The starting design is a nanobody set against CobE, a cobalamin biosynthesis protein from Pseudomonas.

Target sequence: MPDPVIIAGLGCRRGCTAAELHELLEKTLEQFALPLSALDGLASSTRKRGEAGLLQLAAGLGLPLDFYTAEQLMPYESQLSEGSEFVRELTGAASVAEASALAGAVERTGRSASLLCRKRRSTAATLAIARA

Starting nanobody: QVQLVETGGGLVQAGGSLRLSCAASGNISIIDKTGWFRQAPGKQRELVAAISRGGITNYADSVKGRFTISRDNTKGSVYLQMNSLKPEDTAVYYCAAAVEIDDDDAEIYWGRGTQVTVSS

Predicted complex (target, then binder):
């Protein structure tokens, strides 16, 4: 019986600070009664590889941060929350937070993943949590 | 904060027309796209039409050629002209606005909806 793998997926505007990302993560974990120590990694879109805030967050937490291309995220679009699906329909944009969390959990385990925490927002950031 | 108010719904005979209006208030300068969704009883809410701030439009296949979305930049209003209405167009129509949060995600705001009923 393998331990569950829990991945936080993150999206952000250009220049989003590590402090804002950290605050969003902490508030979300608290709301869902999860300790920070439950996280096995962070995930995002390859478009966010240059975001210093994400890199600083991962380094500060001691967690791996993995990036996924739009092609790698596409299979998870059918698993998005209803609100994220309406955003996709209206704008053409997939939820990076939800899709990358799912992709990260699947990539780590080879098992199907599900959203533990649906997308949450701050001013410049989004966060979701998946488990596999 | 963005608030959306729909008007223009009602009862109309098949083959008829209605024009829906969506008035936005609050911090409307941050809206990237506005659109119309509809939800019939017992069905999933579905996109009908969308328009970007720059005027680029998109339509569901079921309404192409019959519905036209447009934007009045002076008033900040978005309209849905619905022609050749069919009973299958009967639904609550919701205005929705997307505000970009990051390059790959957005926040969506909803109006309260307006009923459209098409009788045969």
């Amino acid at each position: 019986m393998p331990d569950p793998v829990i991945i936080a997926g993150l999206g952000c505007r250009r220049g989003c600070t590590a402090a804002e990302l950290h605050e969003l993560l902490e508030k979300t974990l608290e709301q869902f009664a999860l300790p920070l120590s439950a996280l096995d990694g962070l995930a995002s879109s390859t478009r966010k590889r240059g975001e210093a805030g994400l890199l600083q967050l991962a380094a500060g937490l001691g967690l791996p941060l993995d990036f996924y291309t739009a092609e790698q995220l596409m299979p998870y679009e059918s698993q998005l929350s209803e609100g994220s699906e309406f955003v996709r329909e209206l704008t053409g944009a997939a939820s990076v937070a939800e899709a990358s969390a799912l992709a990260g959990a699947v990539e780590r385990t080879g098992r199907s993943a599900s959203l533990l925490c649906r997308k949450r927002r701050s001013t410049a950031a989004t966060l979701a949590i998946a488990r596999a | 904060q963005v608030q959306l108010v729909e008007t223009g719904g009602g009862l109309v005979q098949a083959g008829g027309s209605l024009r829906l209006s969506c008035a936005a208030s609050g911090n409307i300068s941050i809206i990237d796209k506005t659109g119309w969704f509809r939800q019939a009883p017992g069905k999933q809410r579905e996109l009908v039409a969308a328009i970007s701030r720059g005027g680029i439009t998109n339509y569901a296949d079921s309404v192409k050629g019959r519905f036209t979305i447009s934007r009045d930049n002076t008033k900040g209003s978005v309209y849905l002209q619905m022609n050749s209405l069919k009973p299958e167009d009967t639904a609550v129509y919701y205005c929705a606005a997307a505000v970009e949060i990051d390059d790959d995600d957005a926040e969506i705001y909803w109006g309260r909806g307006t009923q459209v009923t098409v009788s045969s």

Numbering runs sequentially along each chain, with no antibody scheme. Every structure and outcome here is a computed prediction, unsupported by measured affinities.

The nanobody's F37, R45, A98, I108 and W110 gather around a target helix bearing F86 and L90. Its acidic CDR3 loop reaches the target's C12 and R13 and forms salt bridges with the target's R47 and K119.

## Variant 1: E100M

What happens when methionine replaces a CDR3 glutamate?

Result: E100M ranks higher than the start and becomes the current lead. Glutamate's backbone hydrogen bond to target R13 gives way to methionine resting against target T91. An uncharged, flexible side chain may suit this helix surface better, though neighbors shift too: binder D104 gains a salt bridge to target K48, while binder D102 loses touch with target C12.

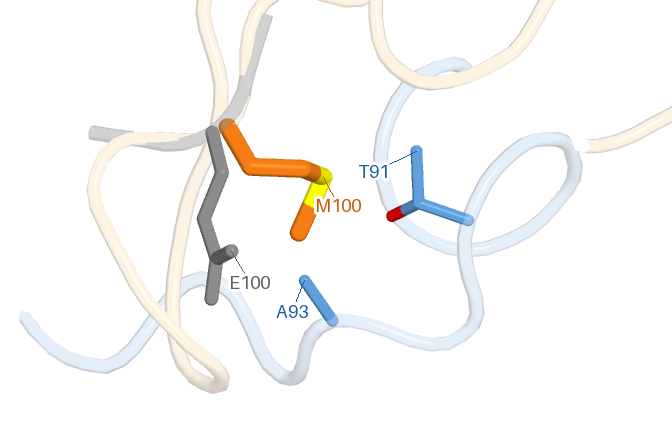
E100M beside target T91 and A93, with the old side chain gray, the new one orange and target residues blue. Each close-up shows one of several predicted models, with close polar atoms joined by dashes; the discussion ignores those that don't recur across predictions.

## Variant 2: D103E

Does lengthening a CDR3 acid matter?

Result: D103E ranks about level with the current lead and is not kept. Both acids form a salt bridge with target R47, so the extra reach seems to add nothing.

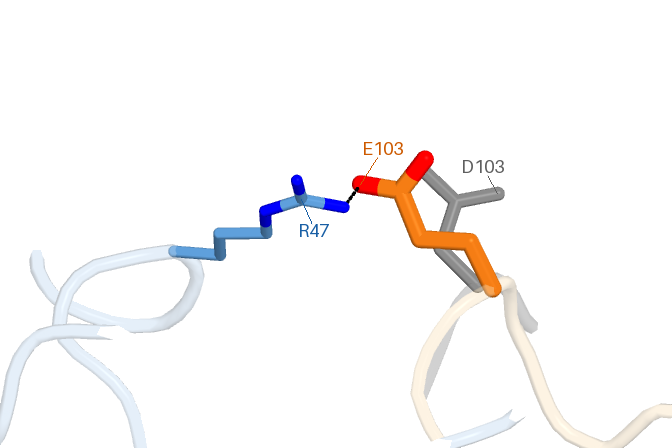
D103E with target R47.

## Variant 3: K33H

How does histidine fare in place of a CDR1 lysine?

Result: K33H leaves the ranking essentially unchanged, so lysine stays. Lysine only grazes target L90 and T91, whereas histidine settles against T91. Backbone hydrogen bonds also shift in CDR3, with no evident net benefit.

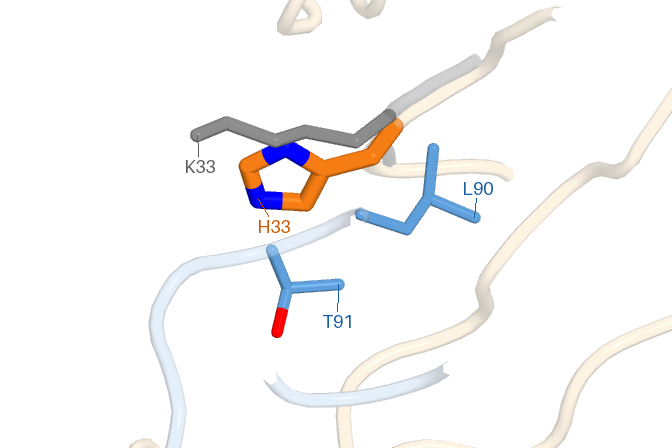
K33H near target L90 and T91.

## Variant 4: D102H and D104G

What if two CDR3 aspartates become histidine and glycine?

Result: The pair is predicted to stabilize the complex and becomes the current lead. Binder D102 had a salt bridge to target K48. Histidine instead nestles among target G11, C12, R13 and A125, hydrogen bonding to the G11 backbone and to T126.

Glycine gives up D104's salt bridges to target R47 and K48 but keeps a backbone hydrogen bond with target V96. Binder D103 picks up K48. The snug polar ring may outweigh the lost charges, but the two swaps' contributions cannot be separated here.

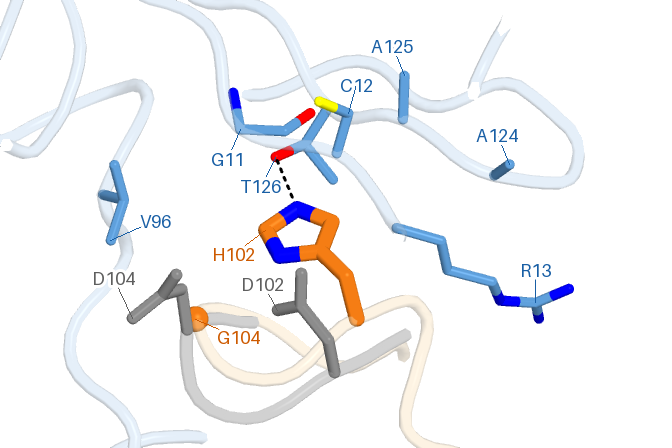
D102H and D104G among target G11, C12, R13, V96 and A124 to T126.

## Variant 5: T34E and D103F

What comes of an acid in CDR1 together with an aromatic ring in CDR3?

Result: This variant ranks far lower and is dropped. No reliable binding arrangement emerges. Binder T34 only brushed target L90, but D103 paired with target R47 and K48, and phenylalanine cannot form those salt bridges. That is a plausible cause, although T34E could also be responsible.

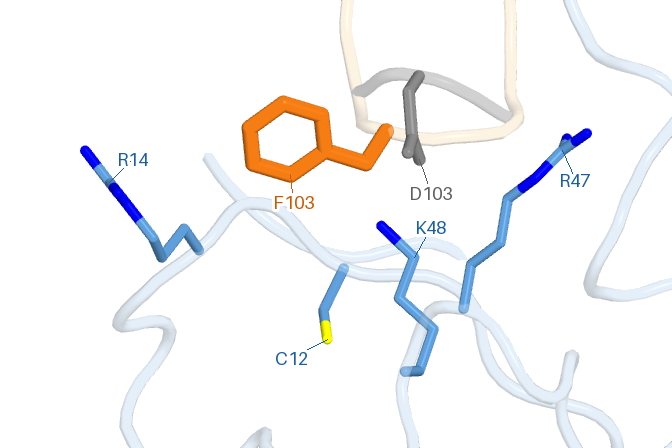
D103F with target C12, R14, R47 and K48.

## Variant 6: H102N

Can asparagine stand in for the CDR3 histidine?

Result: H102N is predicted to destabilize the complex greatly and is discarded. Its placement is too uncertain to read new contacts. Asparagine can hydrogen bond, but may lack the reach and flat ring needed to span target G11 and T126.

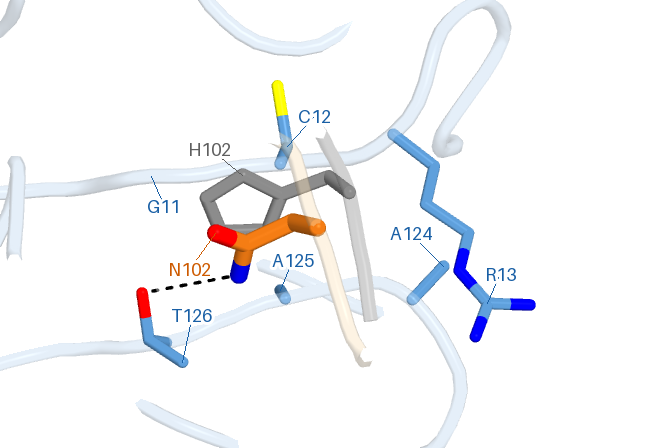
H102N amid target G11 to R13 and A124 to T126.

## Variant 7: A97T and H102K

How do threonine and lysine fare together in CDR3?

Result: The pair ranks far below the current lead, which stands. The complex cannot be modelled with confidence. Binder A97 had little contact with target L90, whereas H102 was closely engaged. Lysine's charge near target R13 may be unwelcome, but this variant alone cannot assign the cause.

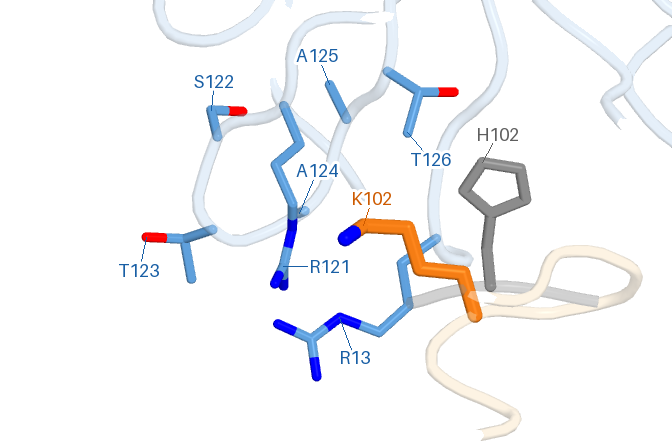
H102K with target R13 and R121 to T126.

## Variant 8: T34A and E107P

What about alanine in CDR1 combined with proline in CDR3?

Result: The ranking falls steeply, and neither swap is kept. The nanobody has no dependable modelled position. Proline removes binder E107's salt bridge to target R121 and restricts the backbone. Trimming binder T34, marginal at the interface, might also disturb the fold.

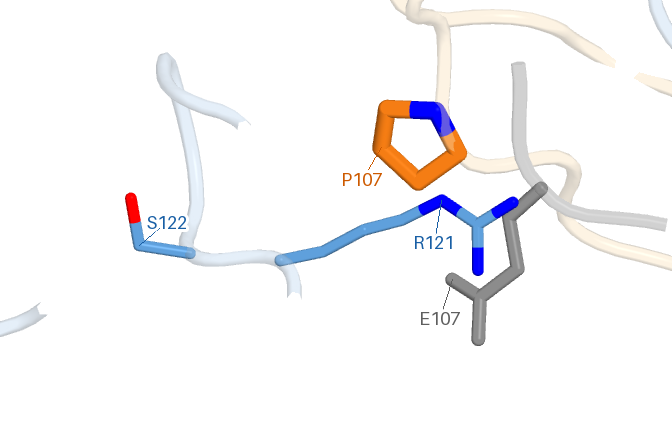
E107P beside target R121 and S122.

## Variant 9: A106S

Does adding a hydroxyl to a CDR3 alanine make a difference?

Result: A106S ranks much lower and is set aside. The predicted arrangement becomes unreliable. Alanine hydrogen bonds to target K119 through its backbone, which serine could also do, so the contacts do not explain the drop.

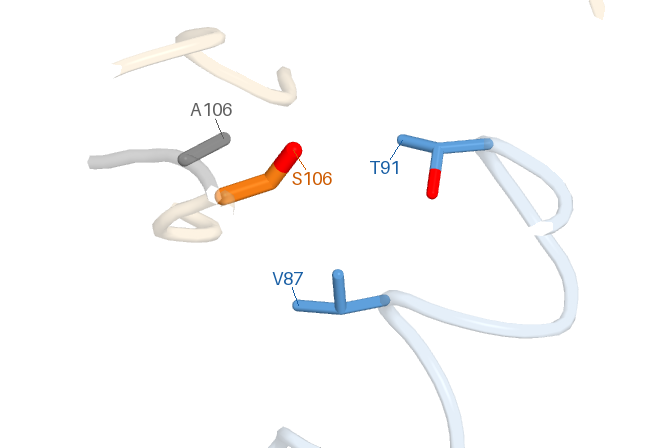
A106S near target V87 and T91.

## Variant 10: A96L and E107N

What follows from leucine at the base of CDR3 and asparagine farther along?

Result: Strong destabilization is predicted, so the current lead remains. No trustworthy arrangement is found. Asparagine lacks the charge that paired binder E107 with target R121, while leucine adds bulk where binder A96 scarcely reached target L90. Either could matter.

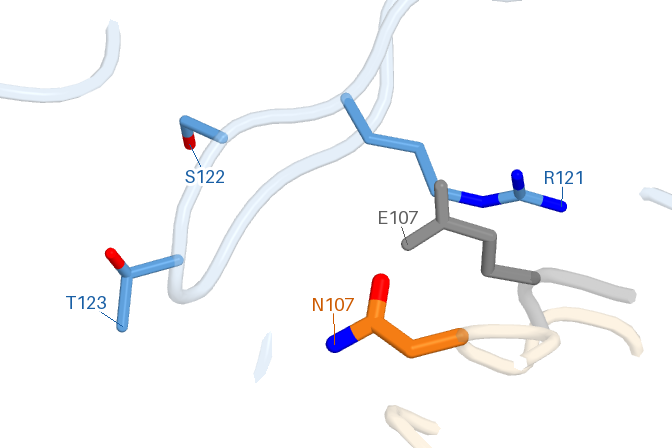
E107N with target R121, S122 and T123.

## Variant 11: K33H

How does this CDR1 swap fare now that the nanobody carries H102 and G104?

Result: K33H ranks higher and becomes the current lead. Lysine lay against target L90 and hydrogen bonded to its backbone. Histidine gives up that bond but contacts both L90 and T91, perhaps covering the helix better. The same swap made no difference earlier, suggesting that its value depends on the neighboring CDR3.

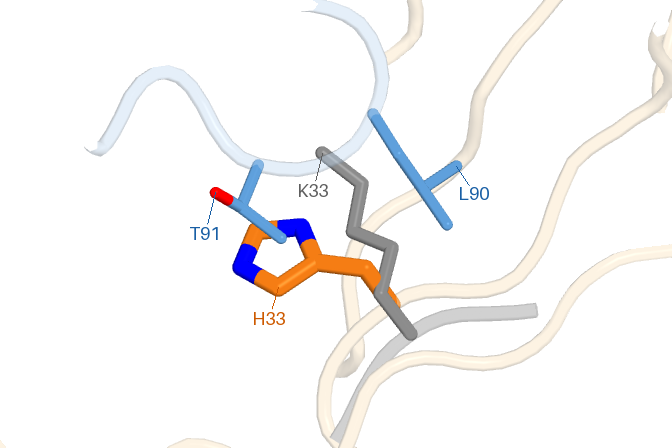
K33H against target L90 and T91.

## Variant 12: A97T

What does this CDR3 threonine do alone?

Result: A97T ranks about the same and is not carried forward. Both side chains only skim target L90. This tolerance points to H102K as the likelier problem in variant 7, though the lead has since changed.

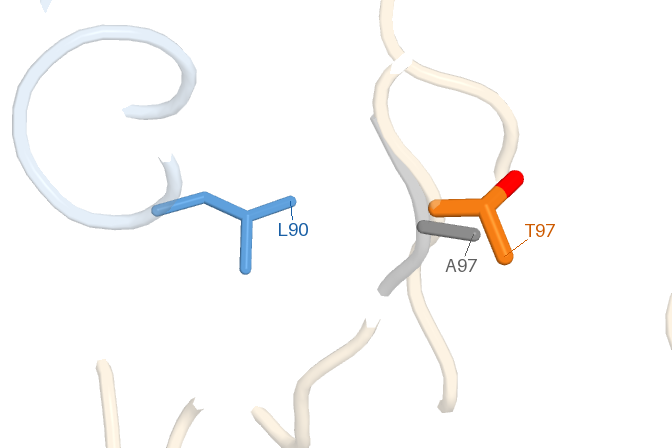
A97T near target L90.

## Variant 13: H102L

Would a purely hydrophobic side chain serve at this CDR3 position?

Result: H102L ranks far lower and is dropped. Leucine touches target C12, R13, A124 and T126 but cannot make histidine's hydrogen bonds. Binder I101 also loses its backbone bond to target R13. Filling the space appears insufficient.

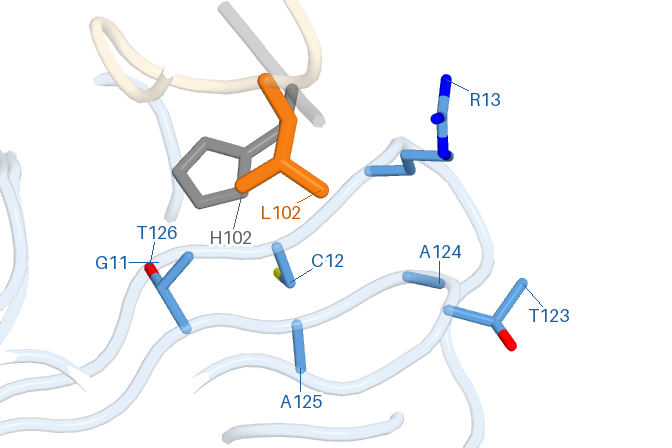
H102L among target G11 to R13 and T123 to T126.

## Variant 14: A106E

How does another acid in CDR3 fare?

Result: A106E is predicted to destabilize the complex severely, so alanine stays. The modelled placement is uncertain despite the nearby positive charge of target K119. Since serine also ranks far lower, this position may need a small nonpolar side chain.

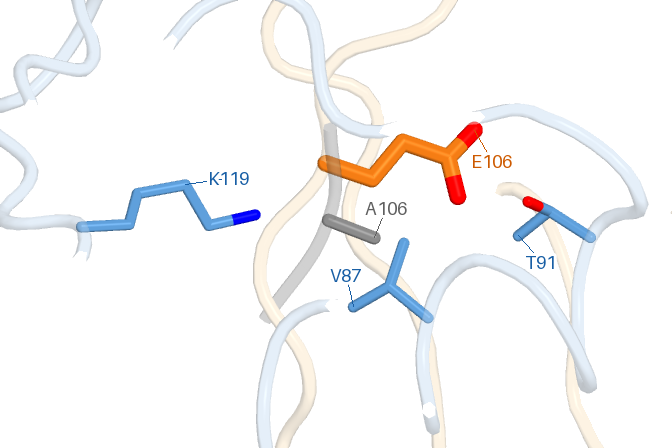
A106E with target V87, T91 and K119.

## Variant 15: H102R

What if arginine takes the CDR3 histidine's place?

Result: The variant falls far down the ranking and is discarded. Arginine leaves histidine's site and lies against target R14. Binder D103 loses its salt bridge to target R47, and binder G104 its bond to target V96. The long, charged side chain probably does not fit, and displaces the loop.

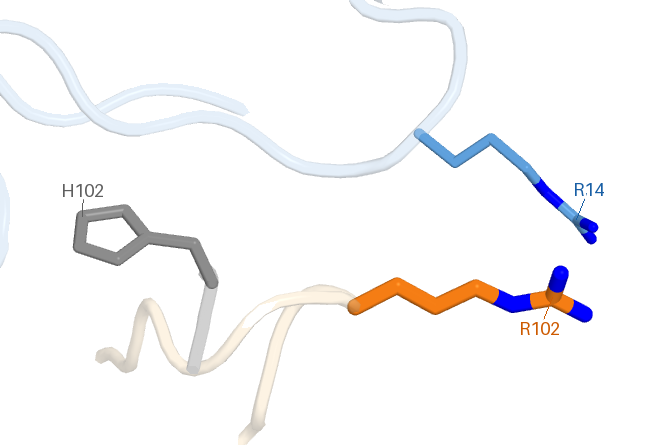
H102R with target R14, the old binder overlaid on the new pose.

## Variant 16: H102M

Can flexible methionine occupy the same CDR3 site?

Result: H102M ranks much lower and is not kept. Methionine touches target C12, R13 and A124 to T126, but the hydrogen bonds from this position to G11 and T126 vanish. As with leucine, nonpolar contact seems a poor substitute.

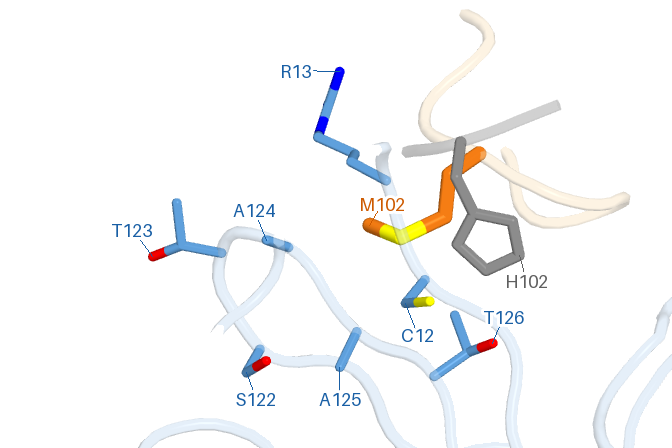
H102M among target C12, R13 and S122 to T126.

## What the predictions favor

The best design is variant 11, carrying K33H, E100M, D102H and D104G. It ranks far higher than the start, with a confidently predicted interface.

Final nanobody: QVQLVETGGGLVQAGGSLRLSCAASGNISIIDHTGWFRQAPGKQRELVAAISRGGITNYADSVKGRFTISRDNTKGSVYLQMNSLKPEDTAVYYCAAAVMIHDGDAEIYWGRGTQVTVSS

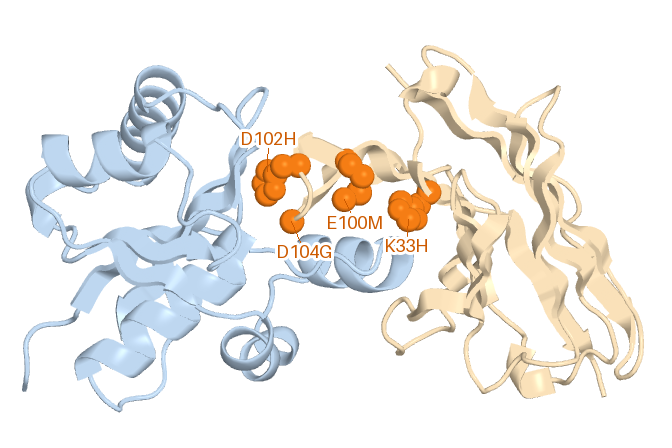
The whole final complex, with the target pale blue, the binder pale orange and side chains that differ from the start as orange spheres.

Against the target helix from F86 to T91, the predictions favor mostly nonpolar and ring-shaped cover: binder F37, A98, I108 and W110, none of them varied here, joined by H33 and M100. At binder position 102 they favor histidine, which combines close fit with hydrogen bonds to target G11 and T126, alongside glycine at 104.

The target's positive patches are met by binder acids: D103 for R47 and K48, D105 for K119, and E107 for R121. Evidence for needing these charges is indirect, since D105 is never swapped and the other two lose their charge only in paired swaps. The predictions argue against serine or glutamate at binder position 106, and against replacing H102 with a smaller polar, hydrophobic or long basic side chain.